The starting design is a 78-residue minibinder that lays two helices against a largely helical face of its target, an ADF-H domain-containing protein from Percomorphaceae.

Target sequence: MASGVQVHDDVKTIMDEMKVVKADSDQNERIRLVVLEIKDGFIVIEKVLREKDLANQDVFKQFLSLLEPSRCCYILYDCHFETKESSRKEELVFVMWAPETGHIKEKMRYASSKDSLKKILTGIKHELQMNDLSDYGTRQSFGERMGKGVVRLEGVDLA

Starting design: SSPDEEDLFEFLLEFARNFRRRARAAGLGQDPEGQALVLEELRPALVRKMYAIIGVVFPDRDPDELFARIYRRLEPYL

The two are predicted to dock like this:
Amino acid sequence: MASGVQVHDDVKTIMDEMKVVKADSDQNERIRLVVLEIKDGFIVIEKVLREKDLANQDVFKQFLSLLEPSRCCYILYDCHFETKESSRKEELVFVMWAPETGHIKEKMRYASSKDSLKKILTGIKHELQMNDLSDYGTRQSFGERMGKGVVRLEGVDLA
Amino acid sequence: SSPDEEDLFEFLLEFARNFRRRARAAGLGQDPEGQALVLEELRPALVRKMYAIIGVVFPDRDPDELFARIYRRLEPYL
Repeated sequence: MASGVQVHDDVKTIMDEMKVVKADSDQNERIRLVVLEIKDGFIVIEKVLREKDLANQDVFKQFLSLLEPSRCCYILYDCHFETKESSRKEELVFVMWAPETGHIKEKMRYASSKDSLKKILTGIKHELQMNDLSDYGTRQSFGERMGKGVVRLEGVDLA
Repeated sequence: SSPDEEDLFEFLLEFARNFRRRARAAGLGQDPEGQALVLEELRPALVRKMYAIIGVVFPDRDPDELFARIYRRLEPYL
């Protein structure tokens, strides 16, 4: 029985593309950030940012720029970081942005629709809720959330 | 706050009404036995929605206490 907000088929397609990174694929086409929104009863893709779209800019700062104070969204983030033990980790992060300043009914809609999305989000290593930038909104705090021993996030040292 | 809790109640009531509306459009819930089967599906879906919302929108509240108060208000309308 349908439960309300549904997931548009394009979301699963984009998720599958994010999960599968072939060694011989064009790295400029690699998806780094996806913004999802609820529109007309569906979770849909609002924005896709690939390496080429980011133009060698700091991907973490680009991620933070997507967090608008007056609206909710979901974000899929292919987060690249380093630990003391491993020089390269690439892990998928699912973020629900439900800002404190947002409309309460909108926050309820995003909170209650998350389960429908999670059914198709395979390969997610980290699930975060952010209500304002005090929730993981610095390189230090985001990096620490990725795991113990993280020393660099998106090519920049945490401390 | 009391206004935010009222919004939660109204949101969940509308979710329940939409759930039953969609079930009826699918040919379910048109007699007492069908209505009971729809309720058996609605109740766990509603519980999941309530806890999902409480955890995001009311992070400072006791989730079980808020759940119990709101669910009691909803139950006559289910």

On the binder's first helix, D4 and D7 lie against target I104, L8 meets target M108, and F11 covers target M108 and R109. Farther along, F19, R22 and A23 reach the target's N-terminus. On the second helix, K49 hydrogen bonds to the backbone of target S112, I53 and V57 flank target M108, and V56 sits where target A111 adjoins the strand residues M96 and Q129.

All structures and changes in binding described here are computed, not measured. Each candidate is compared with the parent sequence, the best design up to that point.

Once V57G is made, binding is expected to fall sharply. In the parent sequence, this second-helix valine rests against target I104, K107 and M108; with glycine, the binder cannot be placed reliably. Losing a nonpolar side chain and loosening the helix may both contribute.

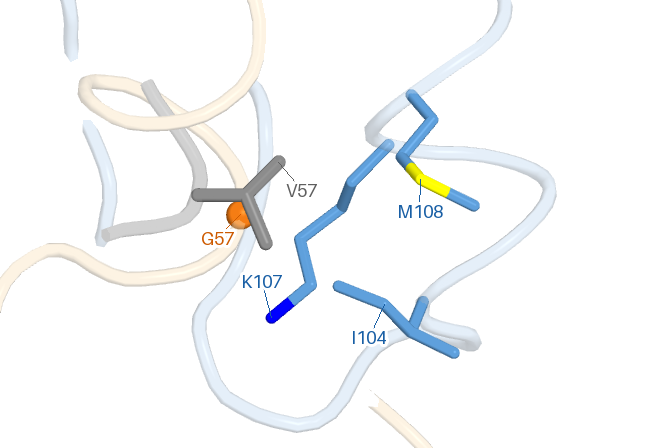
V57G with target I104, K107 and M108, showing the old side chain in gray, the new in orange and target residues in blue. Here and below, any dashes link polar atoms that lie close in one sampled model; the description keeps to bonds found in a majority of the models.

Predicted binding with V38W holds. V38, on the second helix, only grazes target M1, and tryptophan finds no lasting partner. Elsewhere, binder F11 and F15 reach target S112, while binder K49 leaves it for a salt bridge with target D115, with no evident net benefit.

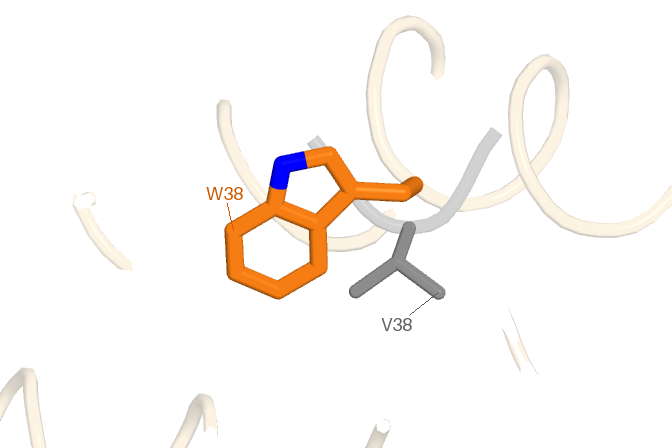
V38W, with the old binder laid onto the new pose and no target residue near enough to draw.

In the K49R candidate, modelled binding is about as strong as in the parent sequence. Arginine keeps the lysine's contact and backbone hydrogen bond with target S112 and adds a further hydrogen bond to that serine. Such a bond must compete with water, which may be why it brings no clear gain.

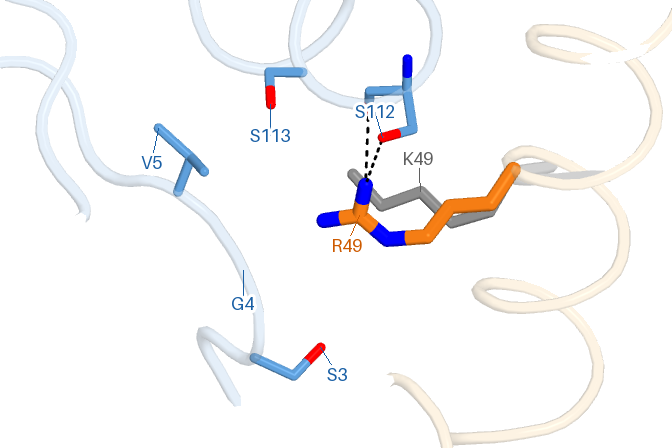
K49R with target S3, G4, V5, S112 and S113.

With V56Y, binding is expected to decrease. The valine fits among target M96, A111 and Q129, whereas the tyrosine candidate has no dependable placement. The ring is plausibly too large for the space between the target's helix and strands.

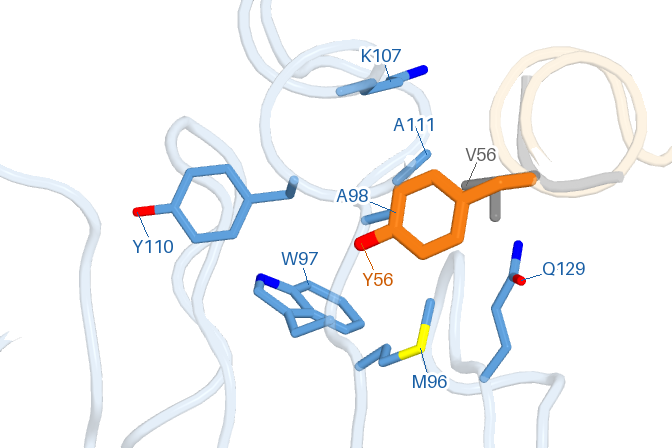
V56Y amid target residues including M96, A111 and Q129.

Computed binding with V38L is essentially unchanged. Leucine gives up the valine's faint touch on target M1 and makes no consistent contact. Like the tryptophan before it, this suggests that position 38 lies outside the working interface.

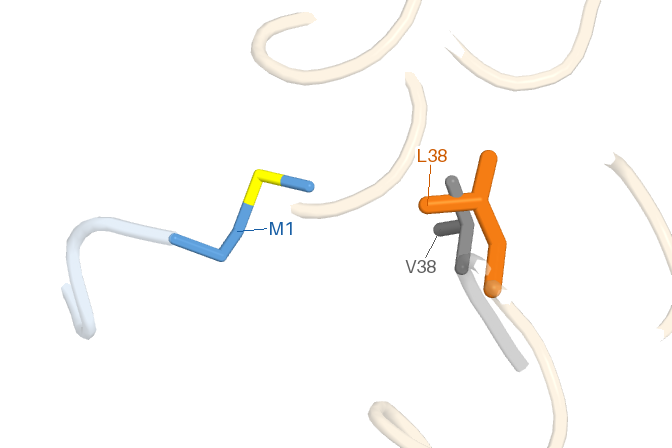
V38L beside target M1.

In the D4E candidate, predicted affinity is close to that of the parent sequence. Both acids lean on target I104 from the start of the first helix, and the longer one finds no new partner.

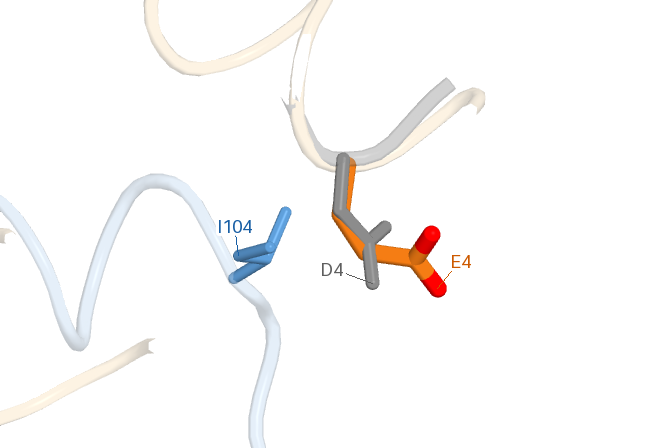
D4E beside target I104.

Once F19A is introduced, binding is expected to stay level. The ring's contact with target M1 gives way to a glancing one with target A2. Binder A23 also loses target M1, while binder R22 gains a hydrogen bond to the backbone of target S3. Contacts with this terminal loop appear easy to exchange.

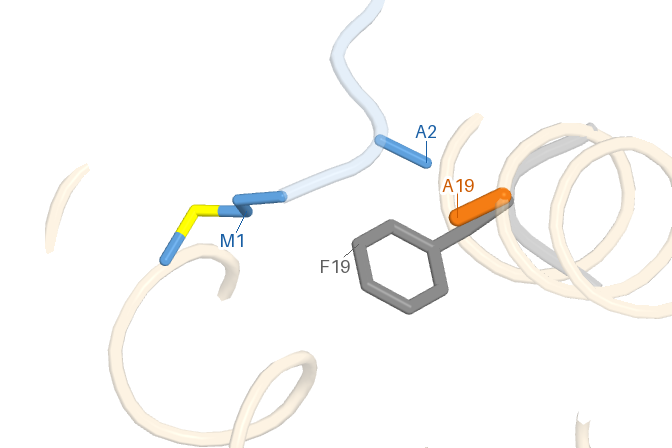
F19A with target M1 and A2.

Modelled binding with F11V holds steady. Valine retains target M108 and trades target R109 for K105. New contacts also form from binder D7, E41 and F58 to target K105, M1 and M108, respectively, and may make up for the missing ring.

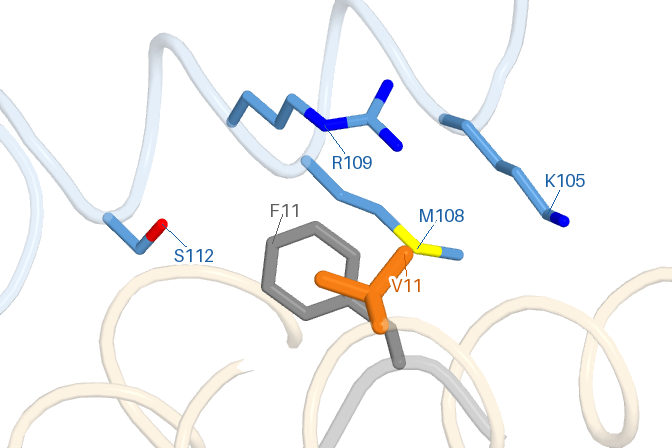
F11V with target K105, M108, R109 and S112.

In the P59R candidate, predicted binding is far stronger than in the parent sequence. The proline, in the loop after the second helix, has no regular contact with the target. Arginine forms salt bridges with target E100 and D135, and lies along target N131 and hydrogen bonds to it. Binder G55 and V56 gain backbone hydrogen bonds to target Q129 and N131, respectively, though binder A23 loses target M1. A long cation suits this acidic patch, and removing proline may also help the backbone settle. P59R is carried forward.

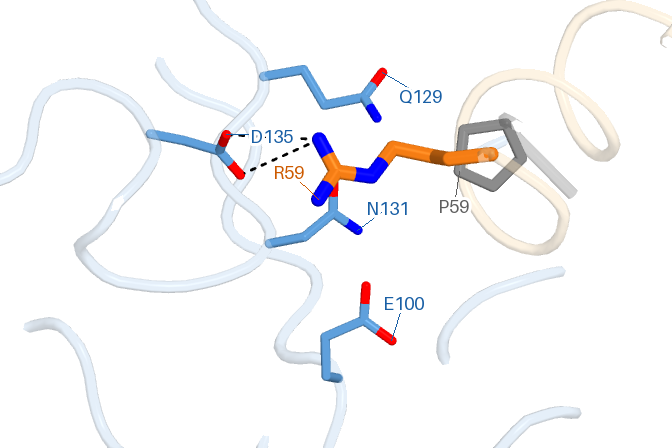
P59R with target E100, Q129, N131 and D135.

When A52W is added, binding is expected to drop far below that of the new parent sequence. The second-helix alanine just brushes target A111, while tryptophan lies against target D115. A likely explanation is that the bulky ring crowds the facing helices and screens a carboxylate from water.

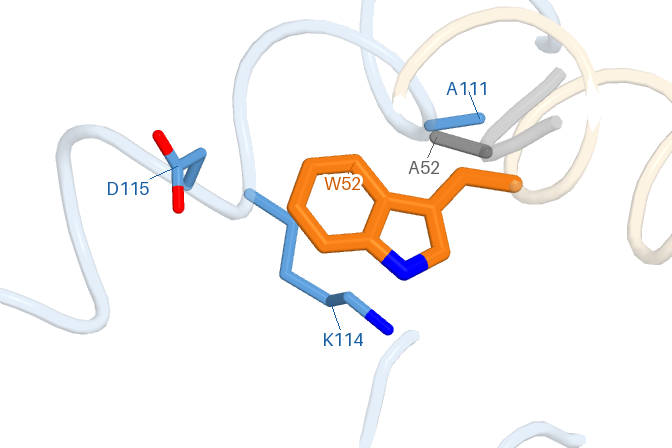
A52W with target A111, K114 and D115.

Predicted binding with F19H stays about the same. In this parent sequence F19 has no persistent target contact, and histidine makes none either. Binder R22 picks up target A2, to little apparent effect.

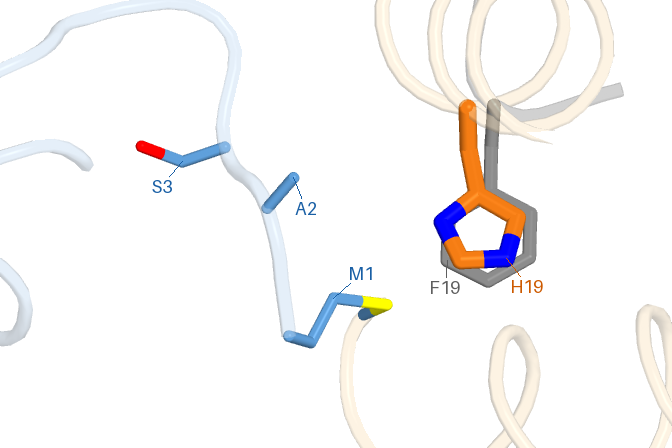
F19H with target M1, A2 and S3.

In the V56M candidate, computed binding is weaker than in the parent sequence. Methionine keeps target M96, A111 and Q129 and extends to target A98, and binder F58 gains target I104. However, the backbone hydrogen bond to target N131 disappears. Together with V56Y, this suggests that a compact side chain fits here better than a larger one that touches more.

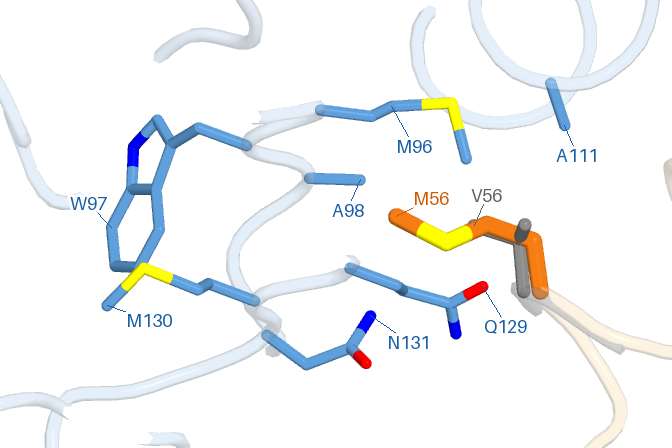
V56M amid target residues including M96, A98, A111, Q129 and N131.

Once L8F is made, binding is expected to increase. Both side chains contact target M108 from the first helix, and binder F19 now reaches target S3. Aromatic rings pair well with methionine, so broader coverage of that side chain is a reasonable explanation. L8F joins P59R in the parent sequence.

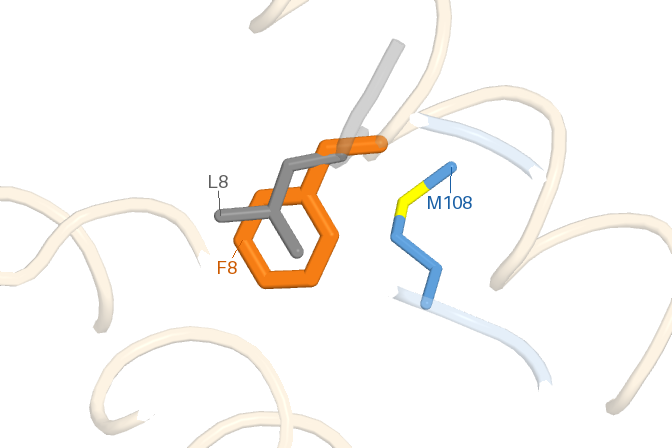
L8F beside target M108.

Modelled binding with F11M worsens greatly. Methionine keeps target M108 but loses target R109, and binder F19 leaves target S3. Binder D7 gains contact with target K105, and binder K49 a hydrogen bond to target S112. Valine also lost target R109, without penalty, so these contacts do not explain the size of the drop. Methionine's flexibility may matter, or the ring may count for more now that binder F8 and R59 are present.

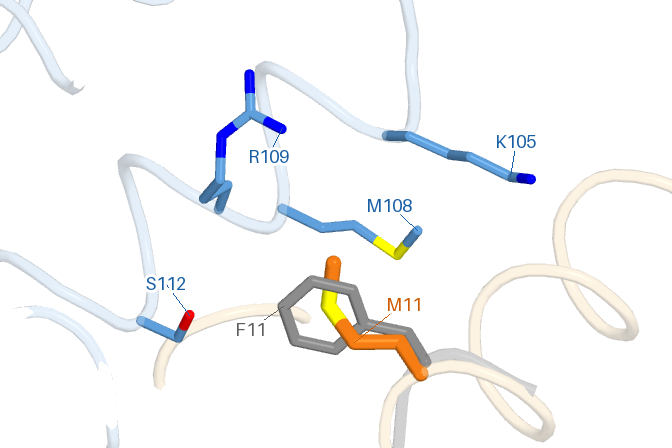
F11M with target K105, M108, R109 and S112.

In the D7E candidate, predicted binding roughly matches the parent sequence. Glutamate preserves both the charge and the contact with target I104, and binder F19 slips off target S3 at no evident cost.

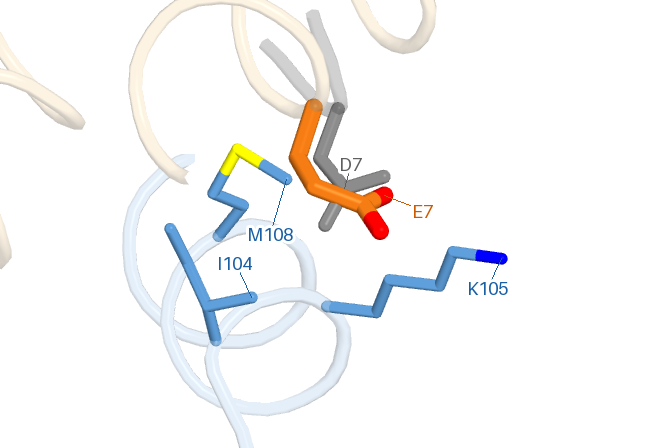
D7E with target I104, K105 and M108.

With K49A, binding is expected to rise. Alanine gives up the hydrogen bond to the backbone of target S112 and only skims that residue. Meanwhile, binder E10 forms a salt bridge with target K105, binder D7 meets the same lysine, and binder F58 reaches target M108, although binder V56 loses target M96. Since arginine brought no gain here, shedding a long, charged side chain may let the binder seat better. K49A is kept.

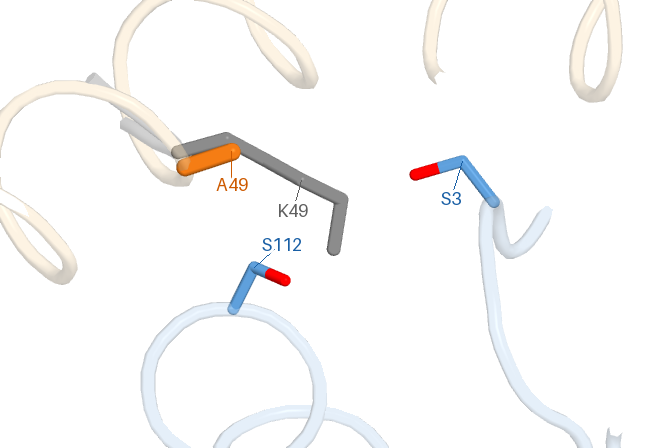
K49A with target S3 and S112.

The best design overall is L8F/K49A/P59R, which has a confidently modelled interface and is predicted to bind far better than the start.

Final design: SSPDEEDFFEFLLEFARNFRRRARAAGLGQDPEGQALVLEELRPALVRAMYAIIGVVFRDRDPDELFARIYRRLEPYL

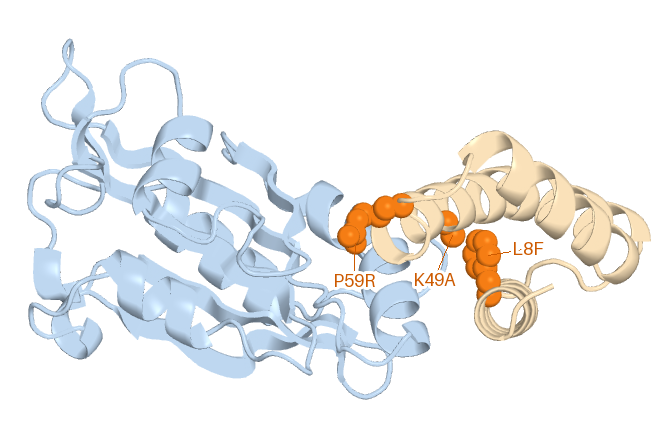
The final complex, with the target in pale blue, the binder in pale orange and the side chains of L8F/K49A/P59R as orange spheres.

For this target, the predictions favor a nonpolar core around target I104 and M108, supplied by binder F8, F11, I53 and V57. Phenylalanine is preferred to leucine at position 8 and is the safest choice at 11, where valine was tolerated only in the starting background. On the second helix they favor compact residues, with alanine at 49 and 52 and valine at 56. Just beyond it, they favor arginine at 59, reaching target E100 and N131.

They disfavor glycine at binder position 57, tryptophan at 52, tyrosine or methionine at 56, and methionine at 11. Lengthening the acids at 4 and 7, or varying positions 19 and 38 near the target's N-terminus, makes little predicted difference.